Substitutions in a nanobody designed against a Campylobacteraceae methyltransferase

The starting design was a 124-residue nanobody, modelled with all three CDR loops against helices and loops of the methylated-DNA--protein-cysteine methyltransferase from Campylobacteraceae. All structures here were computed, so every effect on binding is a prediction rather than a measurement.

Target: MQKSYMKTPVGNLEIMADEIGIREINFTNNFINLDTKNTHIKKCIKELNEYFSGNLREFSVNLHIVATQFQRSVYEALLCIKYGKTATYGDIAKMINLPKSYRAVGNANSKNKIPIIIPCHRIVSQNSIGGYSGGIEIKKFLLDLESKFN

Starting design: QVQLQESGGGLVQAGGSLRLSCAASGRIAINDVMGWFRQAPGKEREFVAAIFAIFGSTYDADSVKGRFAISRDNAKNTVYLQMNSLKPEDTAVYYCAAARGSLKVTIPEEYDYWGQGTQVTVSS

The two are predicted to dock like this:
């Protein structure tokens, strides 16, 4: 497991990867200037910089996620929410053909280990922006960024 | 841009097997879906199978379930369709296609990129 840090408009990100792909992205107050040789981390940093500049719509970096079958279905559906668009937990539940599973969808969404790239920030509540594991200010920033460049 | 090139079609007797390949070039996004469709003379294009890039989740048409299997080789950026227990009604031109960010995997209009097709002929 290798890691590196990057500075972004939403604060520092810790990026962790193995030889297969990106394992985790964590919001952190820490920063260590690490020179990584991991090609997945290098590509991830490049694409995240493009994303925050408004120049990226679709990520292509390899991910290595250990997830249940249900979590995988939720993350696939999240990835089908287009840049600059949002969906509700109920919408995701319908997309995965389990329309009564919206609470479980919320739980899977909150356990997303690779935020931004798997766009859990694009899920909102019916009447509000809803919560976010990195905090509501980061969620607002990401949604505003995508709205601005959409 | 994504370019798709099918191969592996041909003539085979009923009960036989073929493996189709679809080599993808260009930038492949994590939310890409790769699919196979087929079109027999005088018929509409028909969904066969699809695979979601990130986790390899697969979808099969009922008409081929249990006989065909879609798979992906990440290292070669290639999608395969293993076709077993072939029947004359499987005779068609088979097309590889790619969609960006759609769970409507059976809908041809959701697919943005298409190969030129490869002929599969199943003799009785």
């Amino acid at each position: 497991m290798q890691k590196s840090y990057m500075k972004t408009p939403v604060g520092n990100l810790e990026i962790m990867a193995d030889e297969i792909g990106i394992r985790e992205i964590n919001f952190t107050n820490n920063f260590i200037n690490l020179d990584t040789k991991n090609t997945h981390i290098k590509k991830c940093i490049k694409e995240l910089n493009e994303y925050f500049s408004g120049n990226l719509r679709e990520f292509s970096v390899n991910l290595h996620i250990v997830a249940t079958q249900f979590q995988r279905s939720v993350y696939e559906a999240l990835l089908c929410i287009k840049y600059g668009k949002t969906a509700t937990y109920g919408d995701i539940a319908k997309m995965i053909n389990l329309p009564k599973s919206y609470r479980a969808v919320g739980n899977a969404n909150s356990k997303n280990k690779i935020p931004i790239i798997i766009p859990c920030h694009r899920i909102v509540s019916q009447n509000s922006i809803g919560g976010y594991s990195g905090g509501i200010e980061i969620k607002k920033f990401l949604l505003d960024l995508e709205s601005k460049f959409n | 841009q994504v370019q798709l090139q099918e191969s592996g079609g041909g003539l085979v007797q009923a009960g036989g097997s073929l493996r189709l390949s679809c080599a993808a070039s260009g930038r492949i996004a994590i939310n890409d879906v790769m699919g196979w469709f087929r079109q027999a003379p005088g018929k509409e294009r028909e969904f066969v199978a699809a695979i979601f890039a990130i986790f390899g989740s697969t979808y099969d048409a009922d008409s081929v379930k249990g006989r065909f299997a879609i798979s992906r080789d990440n290292a070669k950026n290639t999608v395969y369709l293993q076709m077993n227990s072939l029947k004359p009604e499987d005779t068609a031109v088979y097309y590889c296609a790619a969609a960006r960010g759609s769970l409507k995997v059976t809908i041809p209009e959701e697919y943005d990129y298409w190969g030129q097709g490869t002929q599969v002929t199943v003799s009785s």

Numbering is sequential along each chain and follows no antibody scheme. In CDR1, Arg27 formed a salt bridge with target Glu47, Ile30 paired backbones with target Phe59, and Asn31 hydrogen-bonded to target Glu58 and Leu79. In CDR2, Phe55 lay against target Ile65, Arg72, Tyr75 and Glu76. CDR3 reached the target mainly through Arg100 and Leu103.

1. G101N replaced a CDR3 glycine that grazed target Leu79, Cys80 and Lys82. Computed binding went down sharply. Asn101 hydrogen-bonded to the Leu79 backbone and rested on Cys80 and Lys82, while binder Arg100 gained a salt bridge with target Glu58. However, the hydrogen bonds from binder Asn31 to Leu79 and from the Arg100 backbone to Lys82 disappeared, which may have outweighed the gains.

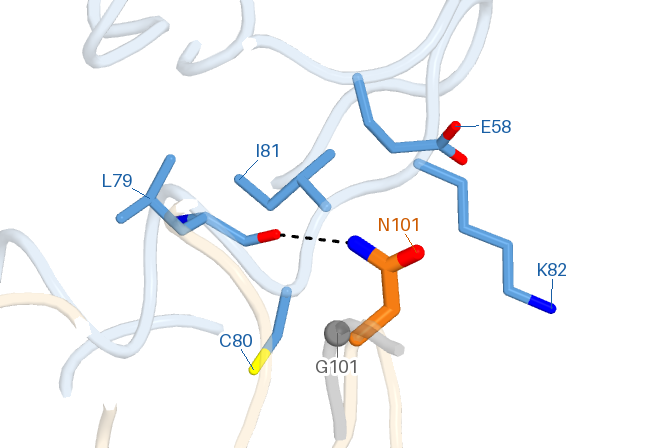
G101N beside target Glu58, Leu79, Cys80 and Lys82, with the old side chain gray, the new one orange and target residues blue. Throughout, dashed lines are the polar contacts of just the one model drawn; the text counts only contacts that most of the models share.

2. R27G was combined with F52W. Besides its salt bridge, Arg27 had contacted target Ser60 and the Glu58 backbone, while Phe52 in CDR2 had rested on target Glu76. The pair was predicted to be damaging. Gly27 made no lasting contact, Trp52 stayed on Glu76, and binder Asn31 lost its bond to target Leu79. Losing the salt bridge was a plausible cause, but neither substitution was tested alone.

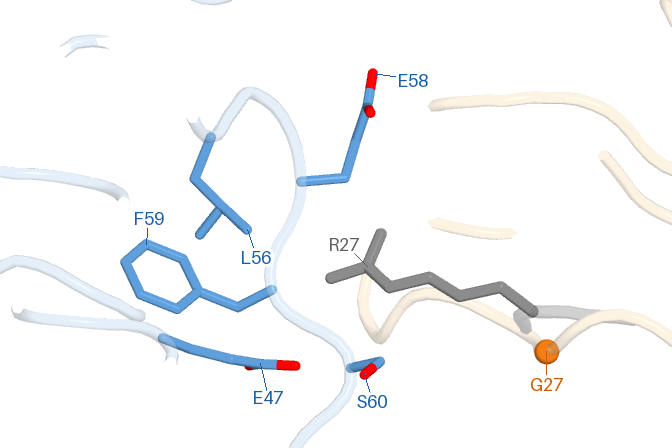
R27G with target Glu47, Glu58 and Ser60.

3. I28G removed a CDR1 side chain that only brushed target Ser60. The mutant was far less likely to bind, by the model. It could not be placed reliably on the target. Ile28 may have supported the loop's shape, which a flexible glycine would do poorly.

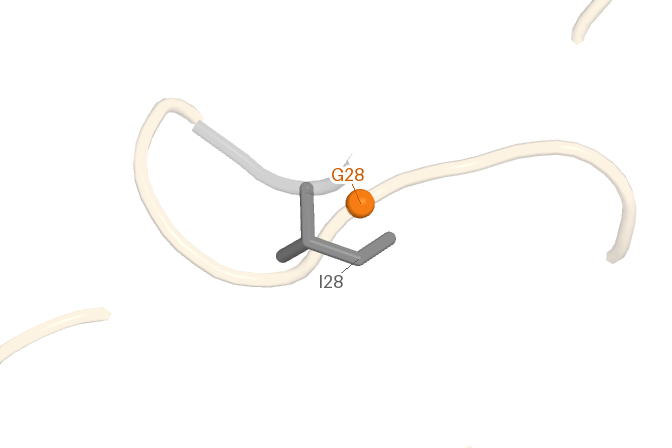
I28G, with no target residue close enough to draw.

4. I28L changed the same lightly touching isoleucine, and S57V replaced a CDR2 serine that hydrogen-bonded to target Glu76. The modelled interface deteriorated severely, leaving no dependable binding position. Valine lacks a hydroxyl for that bond, and leucine branches differently from isoleucine, so either could have been responsible.

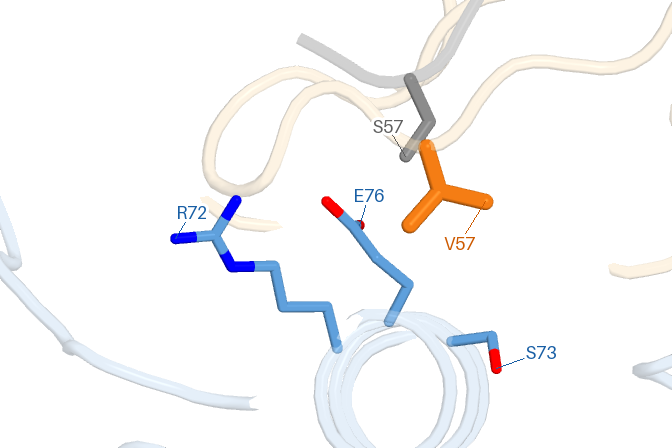
S57V near target Arg72, Ser73 and Glu76.

5. F52H exchanged the ring that lay on target Glu76. Computed binding went down steeply, and the nanobody's placement became uncertain. The smaller, more polar histidine probably could not supply the packing of phenylalanine.

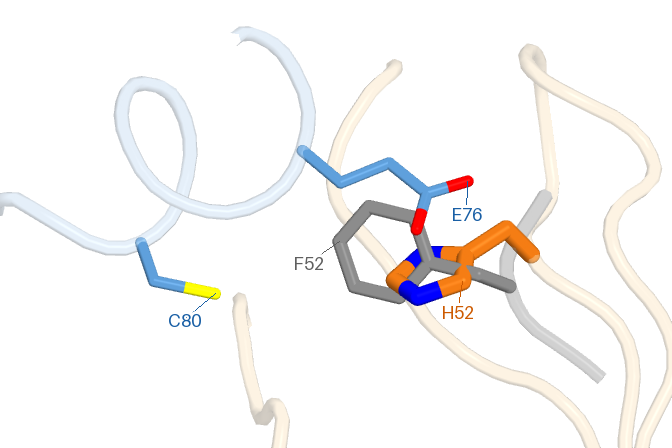
F52H with target Glu76 and Cys80.

6. D32Y replaced a CDR1 aspartate that had no persistent contact with the target. It was predicted to be advantageous and was carried forward. Tyr32 just reached target Glu58, and binder Arg100 stopped packing against that residue. The contacts explained little, although removing a negative charge near Glu58 may have helped.

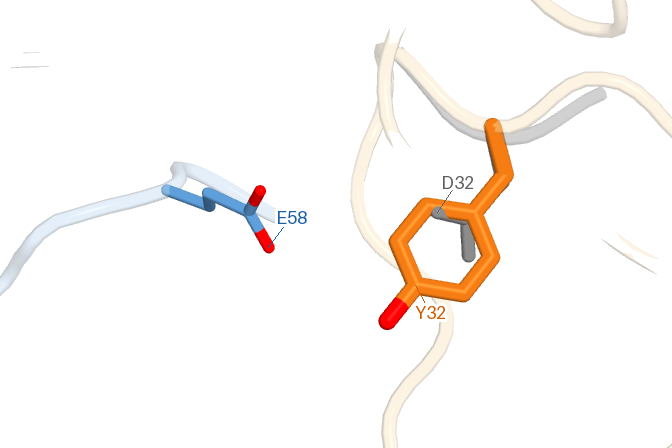
D32Y beside target Glu58.

7. I30S and L103A shortened two hydrophobic side chains. Ile30 had lain against target Phe59, Ser60 and Leu79, and Leu103 against target Ala77, Cys80 and Met95. By the model, this mutant was much less likely to bind than the best design so far, and no convincing complex emerged. Lost nonpolar packing was the likely reason, though the two effects could not be separated.

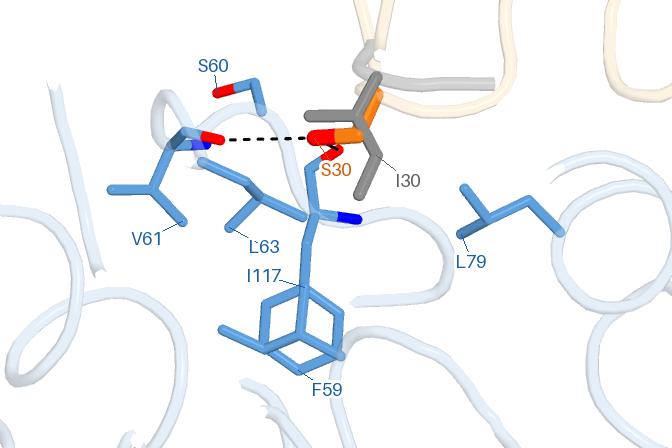
I30S among target Phe59, Ser60, Leu63 and Leu79.

8. S102W put tryptophan in place of a CDR3 serine that skimmed target Cys80. The substitution was predicted to be highly damaging. With no reliable placement to inspect, one possible explanation was that the large ring did not fit between loop and target.

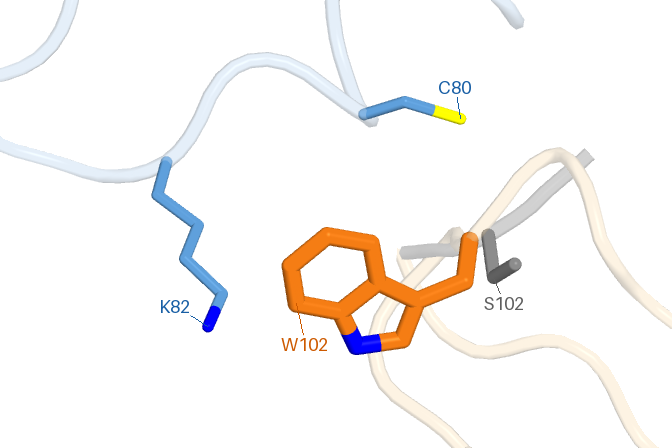
S102W near target Cys80 and Lys82.

9. A53V enlarged a CDR2 residue that made no regular target contact. The modelled interface improved, and Val53 joined Tyr32 in the best design so far. The valine made no regular contact either, but binder Arg100 gained a salt bridge with target Glu58, and binder Leu103 reached target Glu76. Binder Phe52 lost its packing on target Cys80, and Gly101 its bond to target Lys82. The benefit was probably indirect, through the way the loops sat.

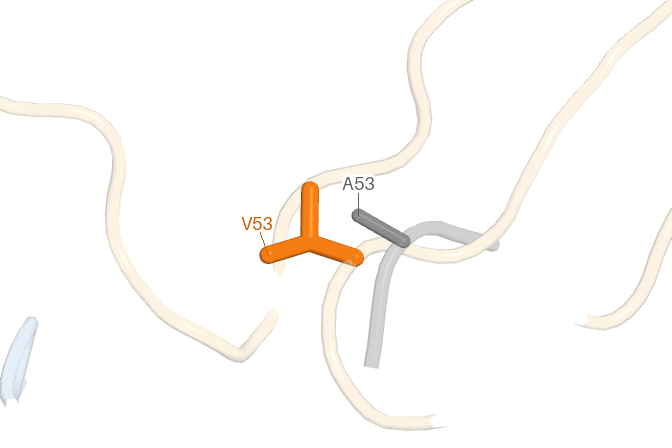
A53V, with no target residue near enough to show.

10. G101N was tried again, now alongside Tyr32 and Val53, with the glycine still grazing target Leu79, Cys80 and Lys82. Computed binding was essentially unchanged, and the substitution was not kept. Asn101 made the same contacts as in the first mutant, and binder Arg100 again lost its bond to Lys82. This time binder Asn31 lost nothing, which may partly explain why the altered background tolerated asparagine.

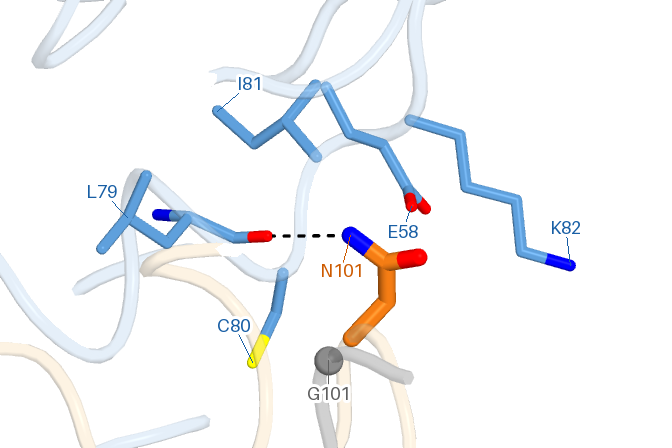
G101N with target Glu58, Leu79, Cys80 and Lys82.

11. S57T changed the serine bonded to target Glu76, while T106G changed a CDR3 residue without lasting target contact. Computed binding went up, and both were carried forward. Thr57 kept the hydrogen bond, and Gly106 stayed off the target. Binder Ile30 reached target Leu63, and binder Phe52 and Gly101 regained their contacts with Cys80 and Lys82, although Leu103 left Glu76. A more constrained residue at 57 or a more flexible CDR3 could have allowed this adjustment.

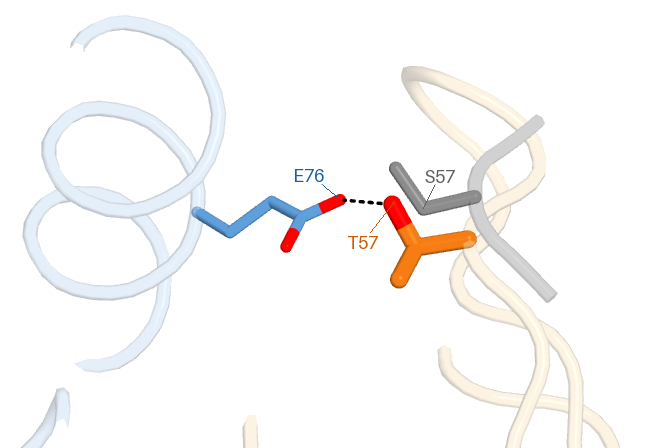
S57T beside target Glu76.

12. Y32D and T57S restored two starting residues. In the best design so far, Tyr32 hydrogen-bonded to target Glu58 and Thr57 to target Glu76. The modelled interface deteriorated. Ser57 kept its bond, but Asp32 had no steady partner, and binder Ala29 and Asn31 no longer packed against Glu58, despite some gains elsewhere. This agreed with the earlier advantage of tyrosine, though T57S may have contributed.

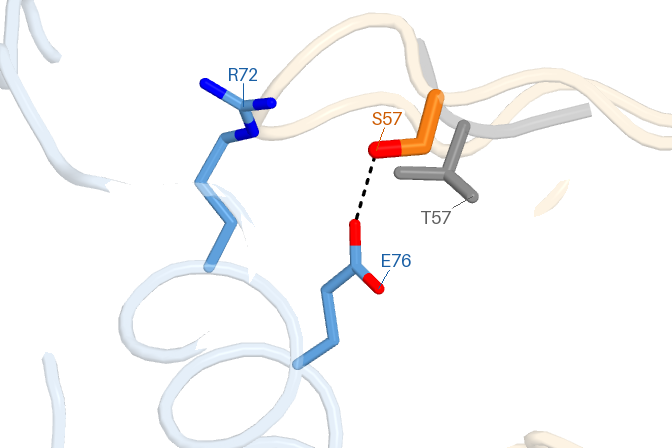
T57S with target Arg72 and Glu76.

13. T57S was next paired with A99G, changing the threonine bonded to target Glu76 and a CDR3 alanine with no sustained target contact. The model made this mutant far less likely to bind. Ser57 still bonded to Glu76, but binder Tyr32 and Arg100 lost hydrogen bonds to target Glu58 and Lys82, respectively. As in the previous mutant, binder Ile30 left target Leu63. Gly99 may have loosened CDR3, but its effect was not isolated.

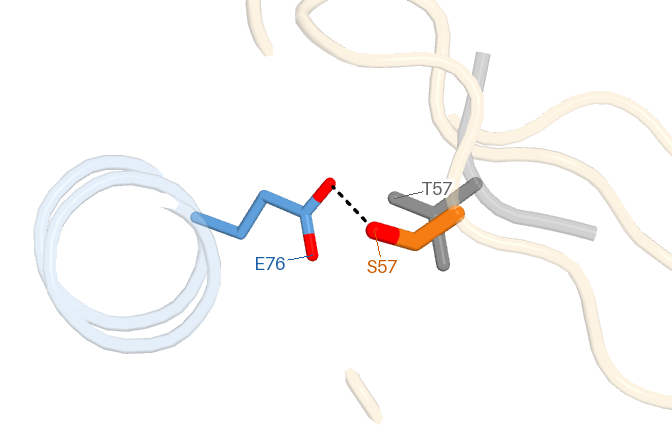
T57S next to target Glu76.

14. R100D reversed the charge of the CDR3 residue that packed and formed a salt bridge with target Glu58, while bonding through its backbone to target Lys82. Computed binding went down greatly. Asp100 kept the backbone bond and added a salt bridge with Lys82, but its negative charge sat close to Glu58, which also lost its bond with binder Tyr32. Trading attraction for repulsion at Glu58 apparently cost more than the new bridge returned.

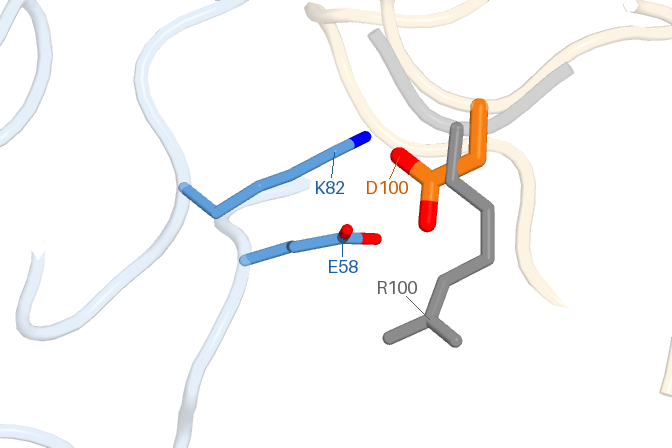
R100D with target Glu58 and Lys82.

15. I54R replaced a CDR2 isoleucine that rested on target Leu79. It was predicted to be severely damaging. Arg54 left Leu79 to hydrogen-bond with target Asn62 and the Ser60 backbone, and came near the like charge of target Lys43. Other contacts formed around CDR2, but CDR1 lost contacts with target Glu58 and Ser60. The long, charged side chain seemed to have shifted the nanobody in reaching polar partners.

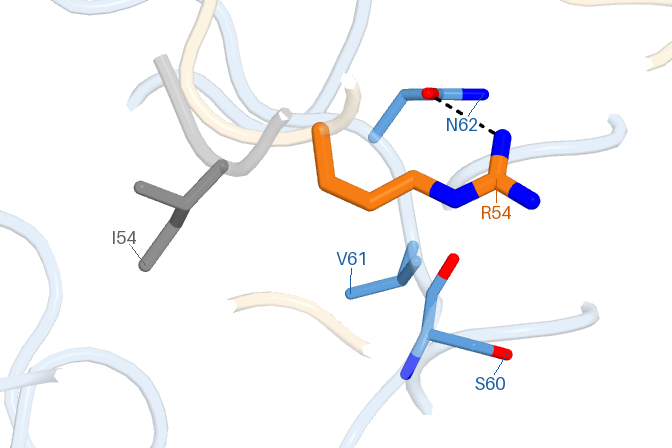
I54R with target Ser60, Val61 and Asn62, the old binder laid onto the new pose.

The best design overall was mutant 11, carrying D32Y, A53V, S57T and T106G. By the model, it was far more likely to bind than the starting design, and its interface was predicted with confidence.

Final design: QVQLQESGGGLVQAGGSLRLSCAASGRIAINYVMGWFRQAPGKEREFVAAIFVIFGTTYDADSVKGRFAISRDNAKNTVYLQMNSLKPEDTAVYYCAAARGSLKVGIPEEYDYWGQGTQVTVSS

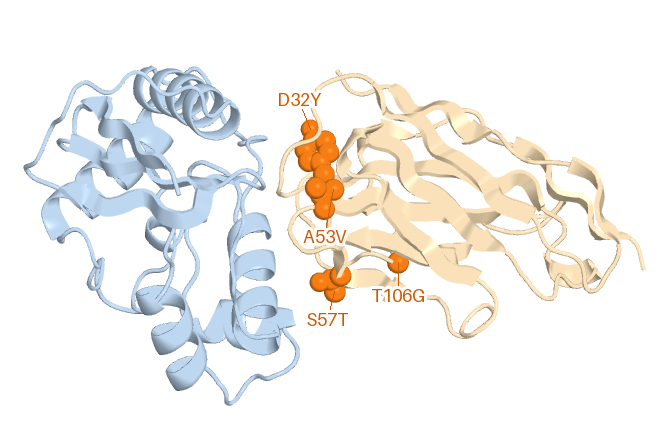
The whole final complex, with the target pale blue, the binder pale orange and side chains that differ from the start as orange spheres.

The predictions favored a binder that met the target's acidic residues with positive charges and hydrogen-bond donors: Arg27 for Glu47; Asn31, Tyr32 and Arg100 for Glu58; and a hydroxyl at position 57 for Glu76. Hydrophobic side chains supplied the main packing, with binder Ile30 and Ile54 on target Leu79, Phe52 and Phe55 along the helix around target Glu76, and Leu103 on target Ala77, Cys80 and Met95. Some of these roles rested only on modelled contacts or paired substitutions.

Binder positions with little direct contact also mattered: the predictions favored isoleucine at 28 and valine at 53, and asparagine at 101 was at best no better than glycine. They argued against acidic residues at 32 or 100, arginine at 54, histidine at 52 and a bulky tryptophan at 102, and against adding polar contacts at the expense of those already holding CDR1 and CDR3 to the target.